The binder covered a mostly helical surface of V-type proton ATPase subunit E from Acidiplasma, where leucine, isoleucine and aromatic side chains formed a hydrophobic patch bordered by charged residues.

Target sequence: MSLESILNEIDRSREDEIQKINQYYEEQIKNVREACNKKIKELQEYYALKQKDDSKLIIKQYEDQIKIQIKQIIDNKKKEIINSALDKAKSYITSLNKSSRYPELLEIMVDTSIKKLGKDIIVECSESDMEKIKAMNKVNPKNVEANSGIKSGIIAYSPDRLKMLDLTLNTIFKEISDDILAYFYENVK

Starting sequence of the 67-residue minibinder: SDREERRKAFIRLFGARLVEEIRKGDASEEQKRAAESALATIESTDDPKIMYGNLFTLALIFGAMSQ

Computed backbone of the complex, before any changes:
């Protein structure tokens, strides 16, 4: 056995060990790269979904805000139209006593007044309504008084004048206008 | 109740008066027919929702007319 043959075997064994070490580290580097790439991909997918979900949420919030604003604009426009129409019509309240339905309303006012204030009420009305009220035979004719400040409807008093009920058409119009507006807000949304 | 009867009587009175003005005014024939239908409904019902809805129709037509 020569010295040269022994040295060649030592060199070959050393090369084999170096190759095994290199293969081990190459495998470890590959494993680390694969793990890093997997984590990078997972993070990219996570933030892509998060951006999409966050964008959907923001858009939904704006859509909901816009729907609320549109509803408010529509509701305010309805209020304006109703109030404008009622204000325009207010000038016709003084002519409502010319309607064929006015005697019916006048009778309801007298009946309400008697129910609340007693049978011996004092009724103030316009001069033109005096005979209509007396003809009902529900109030003592001596207790029906003209008041030039009343255009339509009545003001009723208890016999001692301590209680009063204002059923003039201006007062009723105000009650009805306020009630119509309140009713629309409750039921229209 | 007495308040409800007074309210109904006034709405019928006011509705009839608004329709009289709509007839005289520059409303279209379609608007005039709608106004007559709304008044007929106000006069035939005791349901406040239906009365207010039809009075609202009259208010819209009347509000759209030239002054």
């Amino acid at each position: 056995m020569s010295l040269e043959s022994i040295l060649n075997e030592i060199d070959r064994s050393r090369e084999d060990e170096i190759q095994k070490i290199n293969q081990y580290y190459e495998e470890q580097i590959k494993n680390v790269r694969e793990a890093c790439n997997k984590k990078i991909k997972e993070l990219q997918e996570y933030y892509a979904l998060k951006q999409k979900d966050d964008s959907k949420l923001i858009i939904k919030q704006y859509e909901d805000q816009i729907k609320i604003q549109i509803k408010q604009i529509i509701d305010n426009k309805k209020k304006e139209i109703i109030n404008s129409a009622l204000d325009k019509a207010k000038s016709y309240i003084t002519s409502l006593n010319k309607s064929s339905r006015y005697p019916e309303l006048l009778e309801i006012m007298v009946d309400t007044s008697i129910k609340k204030l007693g049978k011996d009420i004092i009724v103030e009305c316009s001069e033109s309504d005096m005979e209509k009220i007396k003809a009902m035979n529900k109030v003592n004719p001596k207790n029906v008084e003209a008041n030039s400040g009343i255009k339509s409807g009545i003001i009723a008093y208890s016999p001692d004048r301590l209680k009063m009920l204002d059923l003039t058409l201006n007062t009723i119009f105000k009650e009805i206008s306020d009630d119509i507006l309140a009713y629309f807000y409750e039921n229209v949304k | 109740s007495d308040r409800e009867e007074r309210r109904k009587a006034f709405i019928r009175l006011f509705g009839a008066r608004l329709v009289e003005e709509i007839r005289k005014g520059d409303a279209s024939e379609e608007q005039k027919r709608a106004a007559e239908s709304a008044l007929a409904t106000i006069e035939s019902t005791d349901d406040p929702k239906i009365m207010y809805g039809n009075l609202f129709t009259l208010a819209l037509i009347f509000g759209a007319m030239s002054q």

The binder's first helix lay across target Leu96, Ile172, Phe173 and Ile176, its second reached target Arg101, and its third met target residues including Lys88, Tyr92 and Ile180. All structures and changes in binding were computed, and none was checked by experiment. Each design carried one edit to the binder and was compared with the template, the best design up to that point.

## Design 1: Leu13Pro

Leu13Pro scored below the starting design, which remained the template. Binder Leu13, in the first helix, had rested against target Leu96 and Arg101, and the variant could not be placed reliably. Proline lacks the backbone amide hydrogen that a helix uses, so it probably disturbed the helix as well as removing nonpolar contact.

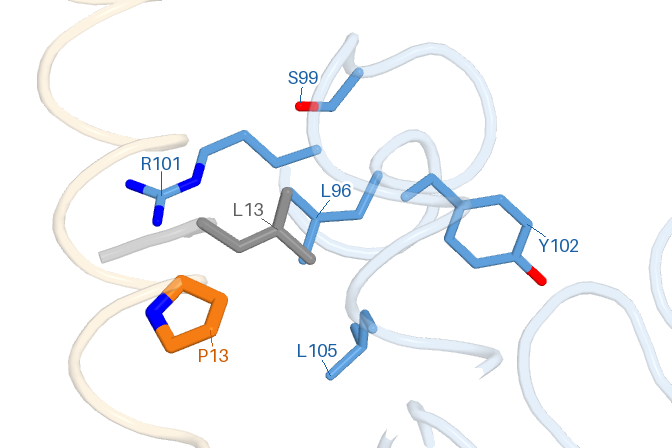
Leu13Pro near target Leu96 and Arg101, with the old side chain in gray, the new one in orange and target residues in blue. The close-ups each come from a single predicted structure, whose polar contacts are dashed; the text counts only contacts that most of the models share.

## Design 2: Arg17Leu

Arg17Leu made the binder less likely to bind, by the model, and was dropped. From the first helix, the arginine had touched target Tyr92 and Leu96 and formed a hydrogen bond with target Ser95. Leucine cannot supply that bond, which may explain the loss, although the variant's position on the target was uncertain.

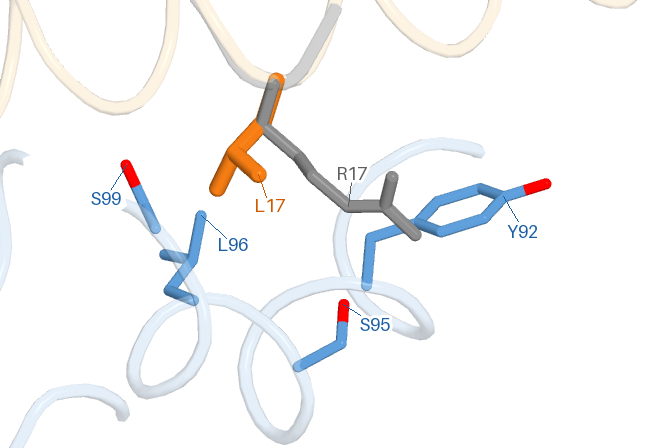
Arg17Leu, overlaid on the template's pose, beside target Tyr92, Ser95 and Leu96.

## Design 3: Glu43Lys

The modelled interface deteriorated with Glu43Lys, and the template was unchanged. Binder Glu43, in the second helix, had formed a salt bridge with target Arg101. No dependable complex emerged for the variant, but reversing the charge presumably turned attraction into repulsion.

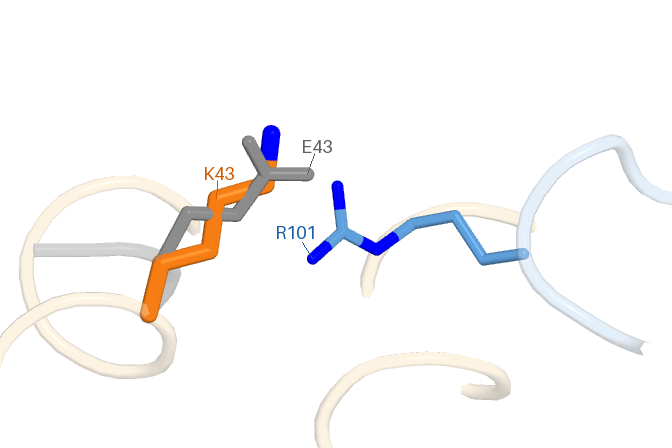
Glu43Lys opposite target Arg101.

## Design 4: Gly63Trp

Gly63Trp was predicted to be advantageous, and this design became the template. The glycine, in the third helix, had only grazed target Ala85 and Lys88, whereas tryptophan lay against target Ile81, Ser84 and Ala85. Its broad ring probably helped by covering surface that glycine left open. Among other shifts, binder Phe14 gained contact with target Ile93, and binder Met65 lost a backbone hydrogen bond to target Lys88.

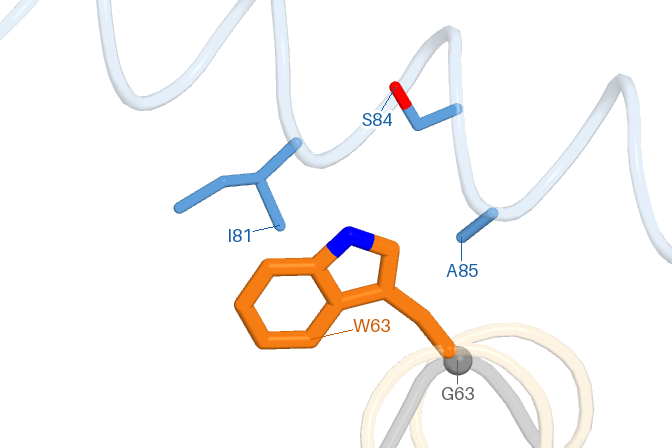
Gly63Trp with target Ile81, Ser84 and Ala85.

## Design 5: Leu13Glu

Leu13Glu was far inferior to the new template by the score and was discarded. The leucine had contacted target Leu96, and the variant had no trustworthy placement. Burying a carboxylate beside nonpolar side chains is costly, so this result and the proline result both suggested a need for a helix-compatible hydrophobic residue.

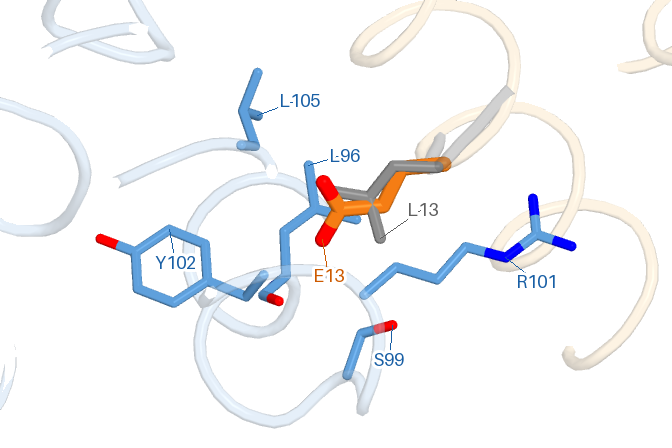
Leu13Glu, superimposed on the template's pose, near target Leu96, Tyr102 and Leu105.

## Design 6: Tyr52Phe

Tyr52Phe was predicted to be severely damaging and was not kept. In the third helix, the tyrosine had lain against target Ile176, Asp179 and Ile180, with a hydrogen bond to Asp179. Phenylalanine lacks only the hydroxyl, which pointed to a role for polarity beside this acidic residue, but the variant's structure was too uncertain to explain so large a drop.

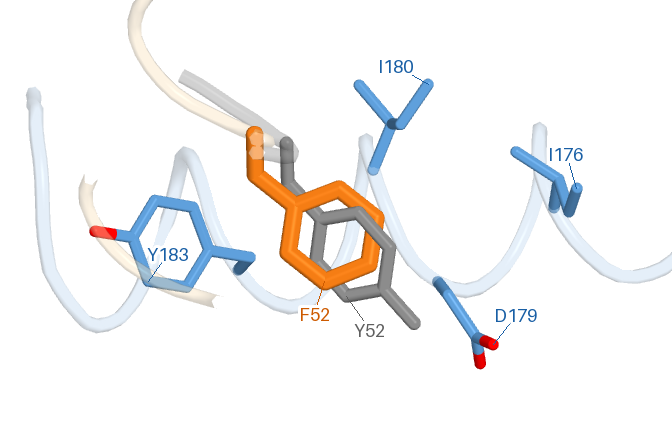
Tyr52Phe beside target Ile176, Asp179 and Ile180.

## Design 7: Tyr52His

Tyr52His scored about level with the template, which kept its tyrosine. Histidine touched target Ile180 and Tyr183, giving up the contact with target Ile176 and the hydrogen bond to target Asp179. That particular bond therefore seemed dispensable. A preference for a ring bearing a polar group would fit all three residues seen here.

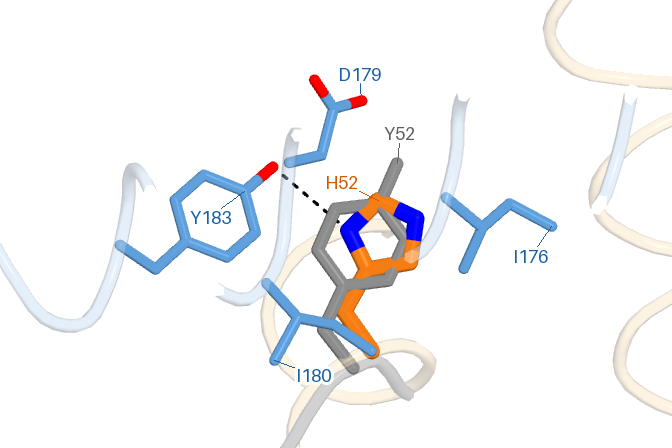
Tyr52His with target Asp179, Ile180 and Tyr183.

## Design 8: Glu43Pro

With Glu43Pro the binder was much less likely to bind, by the model, so the glutamate stayed. The edit removed the charge that had paired with target Arg101, and no reliable binding arrangement was found. Proline may also have distorted the second helix.

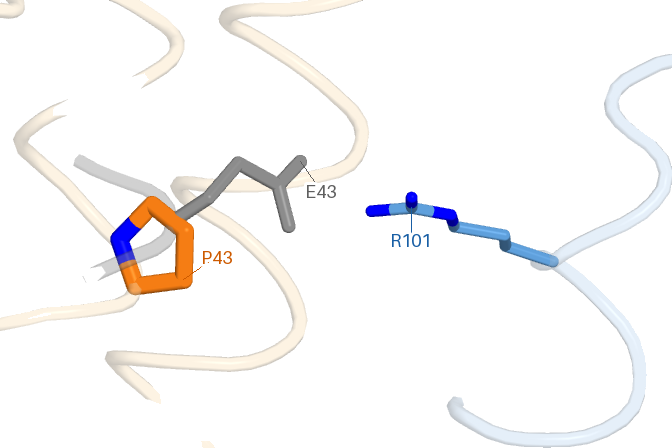
Glu43Pro, laid onto the template's pose, with target Arg101.

## Design 9: Phe10Met

Phe10Met scored far below the template and was set aside. Binder Phe10 had projected from the first helix into a cluster of target Leu96, Leu105, Leu169, Ile172, Phe173 and Ile176. The variant could not be positioned with confidence. Methionine is also hydrophobic, but its slim, flexible chain probably filled this space less well than a rigid ring.

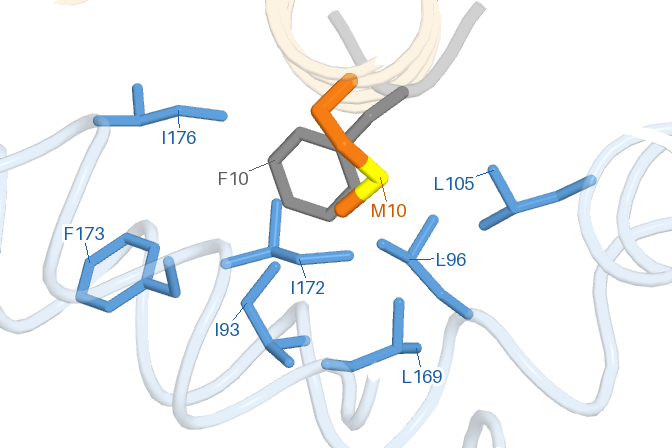
Phe10Met among target Leu96, Leu169, Ile172, Phe173 and Ile176.

## Design 10: Phe62Ile

The modelled interface improved greatly with Phe62Ile, which joined Gly63Trp in the template. Both the old and new side chains, in the third helix, touched target Lys88 and Tyr92, so the direct contacts did not explain the gain. Elsewhere, binder Leu13 reached target Tyr102, and binder Leu18 moved from target Ala89 to Tyr92. The smaller residue may have let the helices settle more favorably.

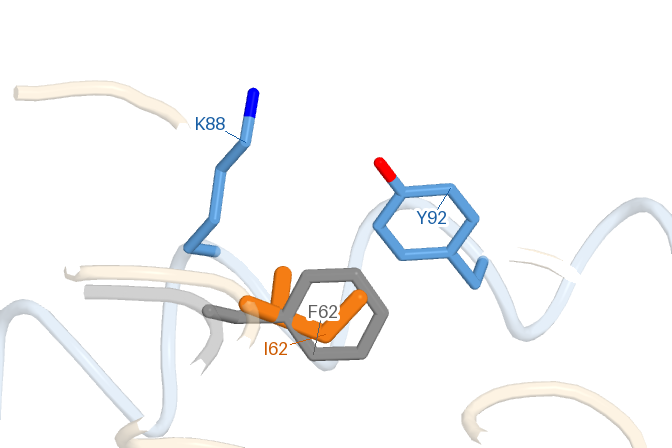
Phe62Ile next to target Lys88 and Tyr92.

## Design 11: Trp63Gly

The reversion Trp63Gly was inferior by the score, and tryptophan was retained. Its packing against target Ile81, Ser84 and Ala85 gave way to glancing contact with target Ala85 and Lys88. Binder Ile62 and Met65 gained backbone hydrogen bonds to target Lys88, but these apparently did not make up for the missing ring.

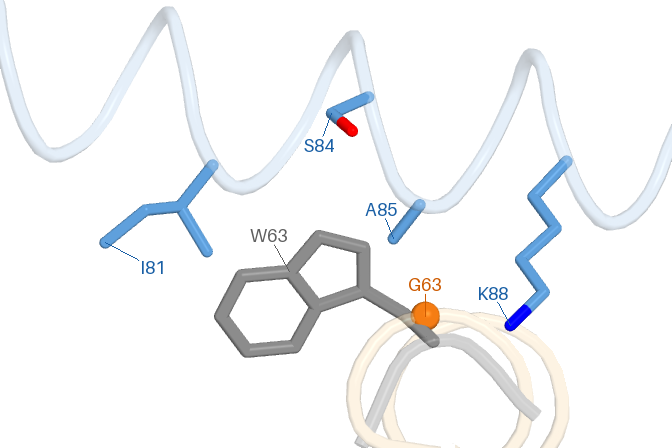
Trp63Gly with target Ile81, Ser84, Ala85 and Lys88.

## Design 12: Phe10Val

The modelled interface deteriorated sharply with Phe10Val, which was not carried forward. Valine still touched target Leu105, Ile172 and Ile176 but no longer reached target Leu169 or Phe173, and binder Phe14, Tyr52 and Phe56 also lost contacts. As with methionine, hydrophobicity seemed insufficient without the size and shape of phenylalanine.

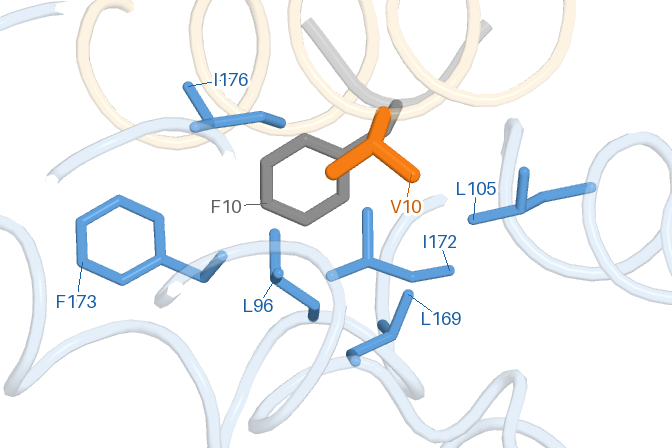
Phe10Val among target Leu105, Leu169, Ile172, Phe173 and Ile176.

## Design 13: Trp63Asn

Trp63Asn was predicted to be damaging, leaving the template as it was. Asparagine formed a hydrogen bond with target Ser84 and kept contact with target Ala85, but did not reach target Ile81. A small polar group appeared to be a poor exchange for broad nonpolar coverage.

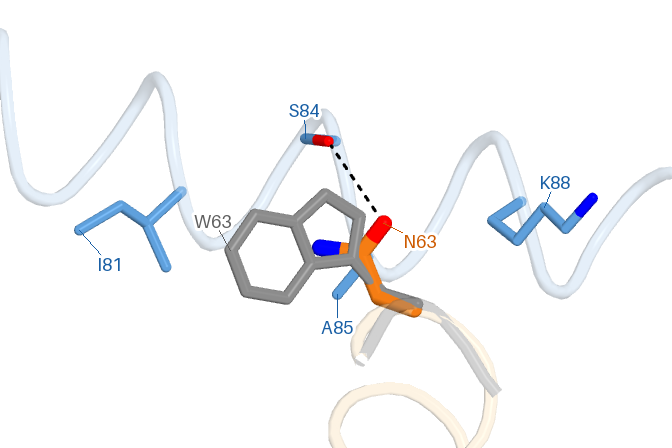
Trp63Asn beside target Ile81, Ser84 and Ala85.

## Design 14: Arg7Met

Arg7Met was predicted to be tolerated, scoring about the same as the template without replacing it. The arginine, in the first helix, had formed salt bridges with target Glu175 and Asp179 and touched target Ile176. Methionine instead lay along target Ile172, Glu175 and Ile176. Binder Arg3 took over the pairing with target Asp179, while binder Glu43 lost its bridge to target Arg101. The gains and losses may have cancelled.

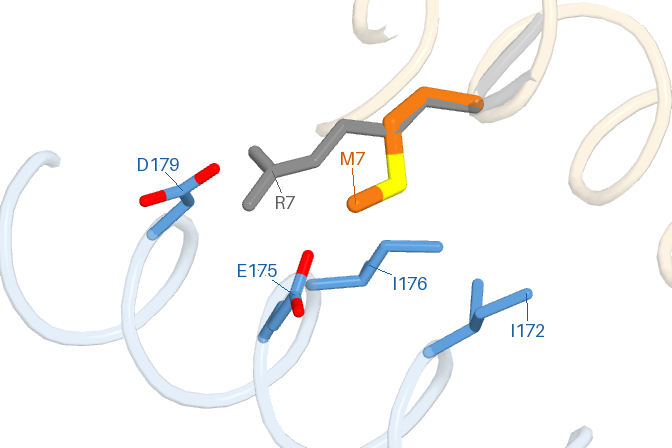
Arg7Met near target Ile172, Glu175, Ile176 and Asp179.

## Design 15: Trp63Ala

Trp63Ala scored below the template and was dropped. Alanine preserved the contact with target Ala85 but not those with target Ile81 and Ser84. Because alanine suits helices well, the result suggested that tryptophan's advantage lay in its reach, beyond any stiffening of the helix relative to glycine.

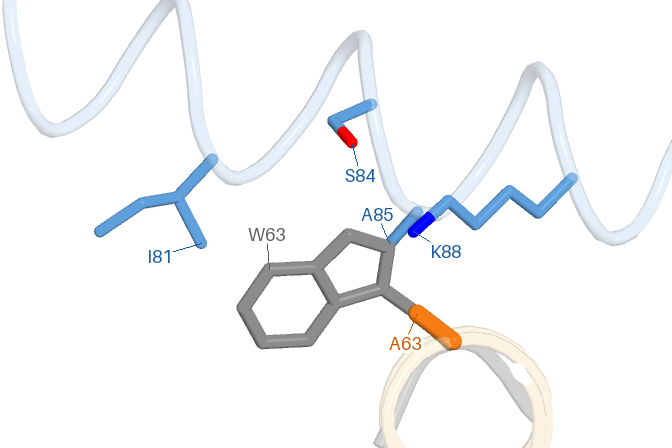
Trp63Ala facing target Ile81, Ser84 and Ala85.

## Design 16: Glu43Asp

Glu43Asp left the score essentially unchanged, and the template kept glutamate. The shorter acid maintained the salt bridge with target Arg101, which also gained a backbone hydrogen bond with binder Arg12 and contact with binder Ala16. Set beside the lysine and proline results, this implied that negative charge mattered more here than side-chain length.

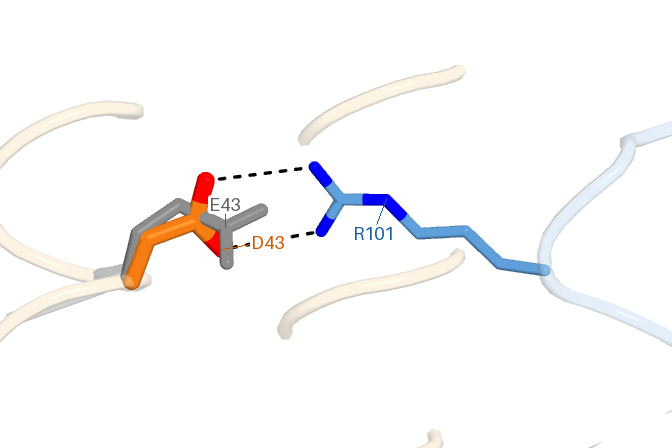
Glu43Asp beside target Arg101.

## Design 17: Arg6Val

Arg6Val was superior by the score and was adopted. The arginine, early in the first helix, had touched target Leu167 while holding its positive charge close to target Lys116. Valine nestled against target Ile108, Met109, Thr112, Leu167 and Ile172, and binder Arg3 gained a hydrogen bond to the backbone of target Asp166. Relief of repulsion and added hydrophobic packing probably both contributed.

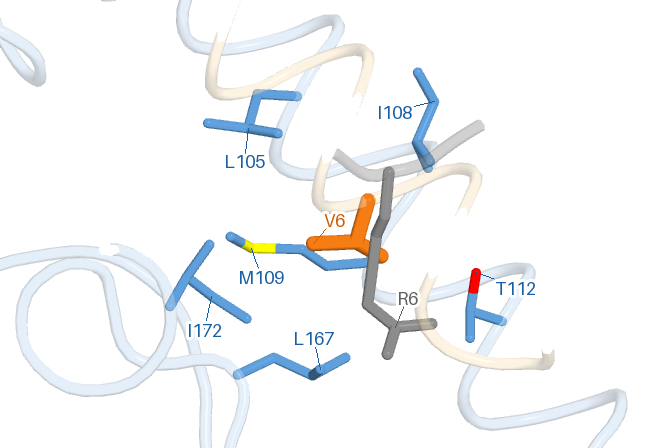
Arg6Val among target Ile108, Met109, Thr112, Leu167 and Ile172.

## The final design

The best design combined Arg6Val, Phe62Ile and Gly63Trp. It scored far above the starting design, and its interface was predicted with confidence.

Final sequence: SDREEVRKAFIRLFGARLVEEIRKGDASEEQKRAAESALATIESTDDPKIMYGNLFTLALIIWAMSQ

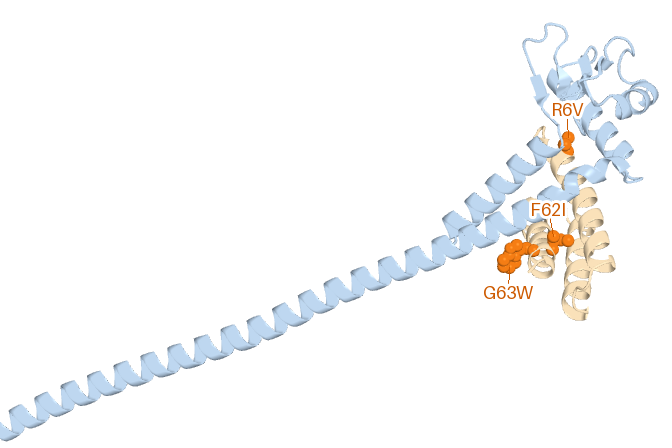
The whole final complex, with the target in pale blue, the binder in pale orange and the side chains that differ from the start as orange spheres.

## What the predictions favored

The predictions favored a hydrophobic face on the binder's first helix, with phenylalanine at position 10 against target Leu169, Ile172, Phe173 and Ile176, leucine at 13 beside target Leu96, and a compact, uncharged valine at 6 near target Ile108 and Met109. On the third helix, they favored isoleucine over phenylalanine at 62 and a large tryptophan at 63 that reached target Ile81. Binder Phe14 and Phe56 also made hydrophobic contacts but were never varied.

Around this core, the model preferred polar partners: an acid at binder position 43 opposite target Arg101, arginine at 17 near target Ser95, and tyrosine or histidine at 52. Position 7 accepted either arginine or methionine. The choices to avoid, by the model, were proline at helical positions 13 and 43, negative charge at 13, positive charge at 6 or 43, methionine or valine at 10, small residues at 63, and purely nonpolar replacements at 17 or 52.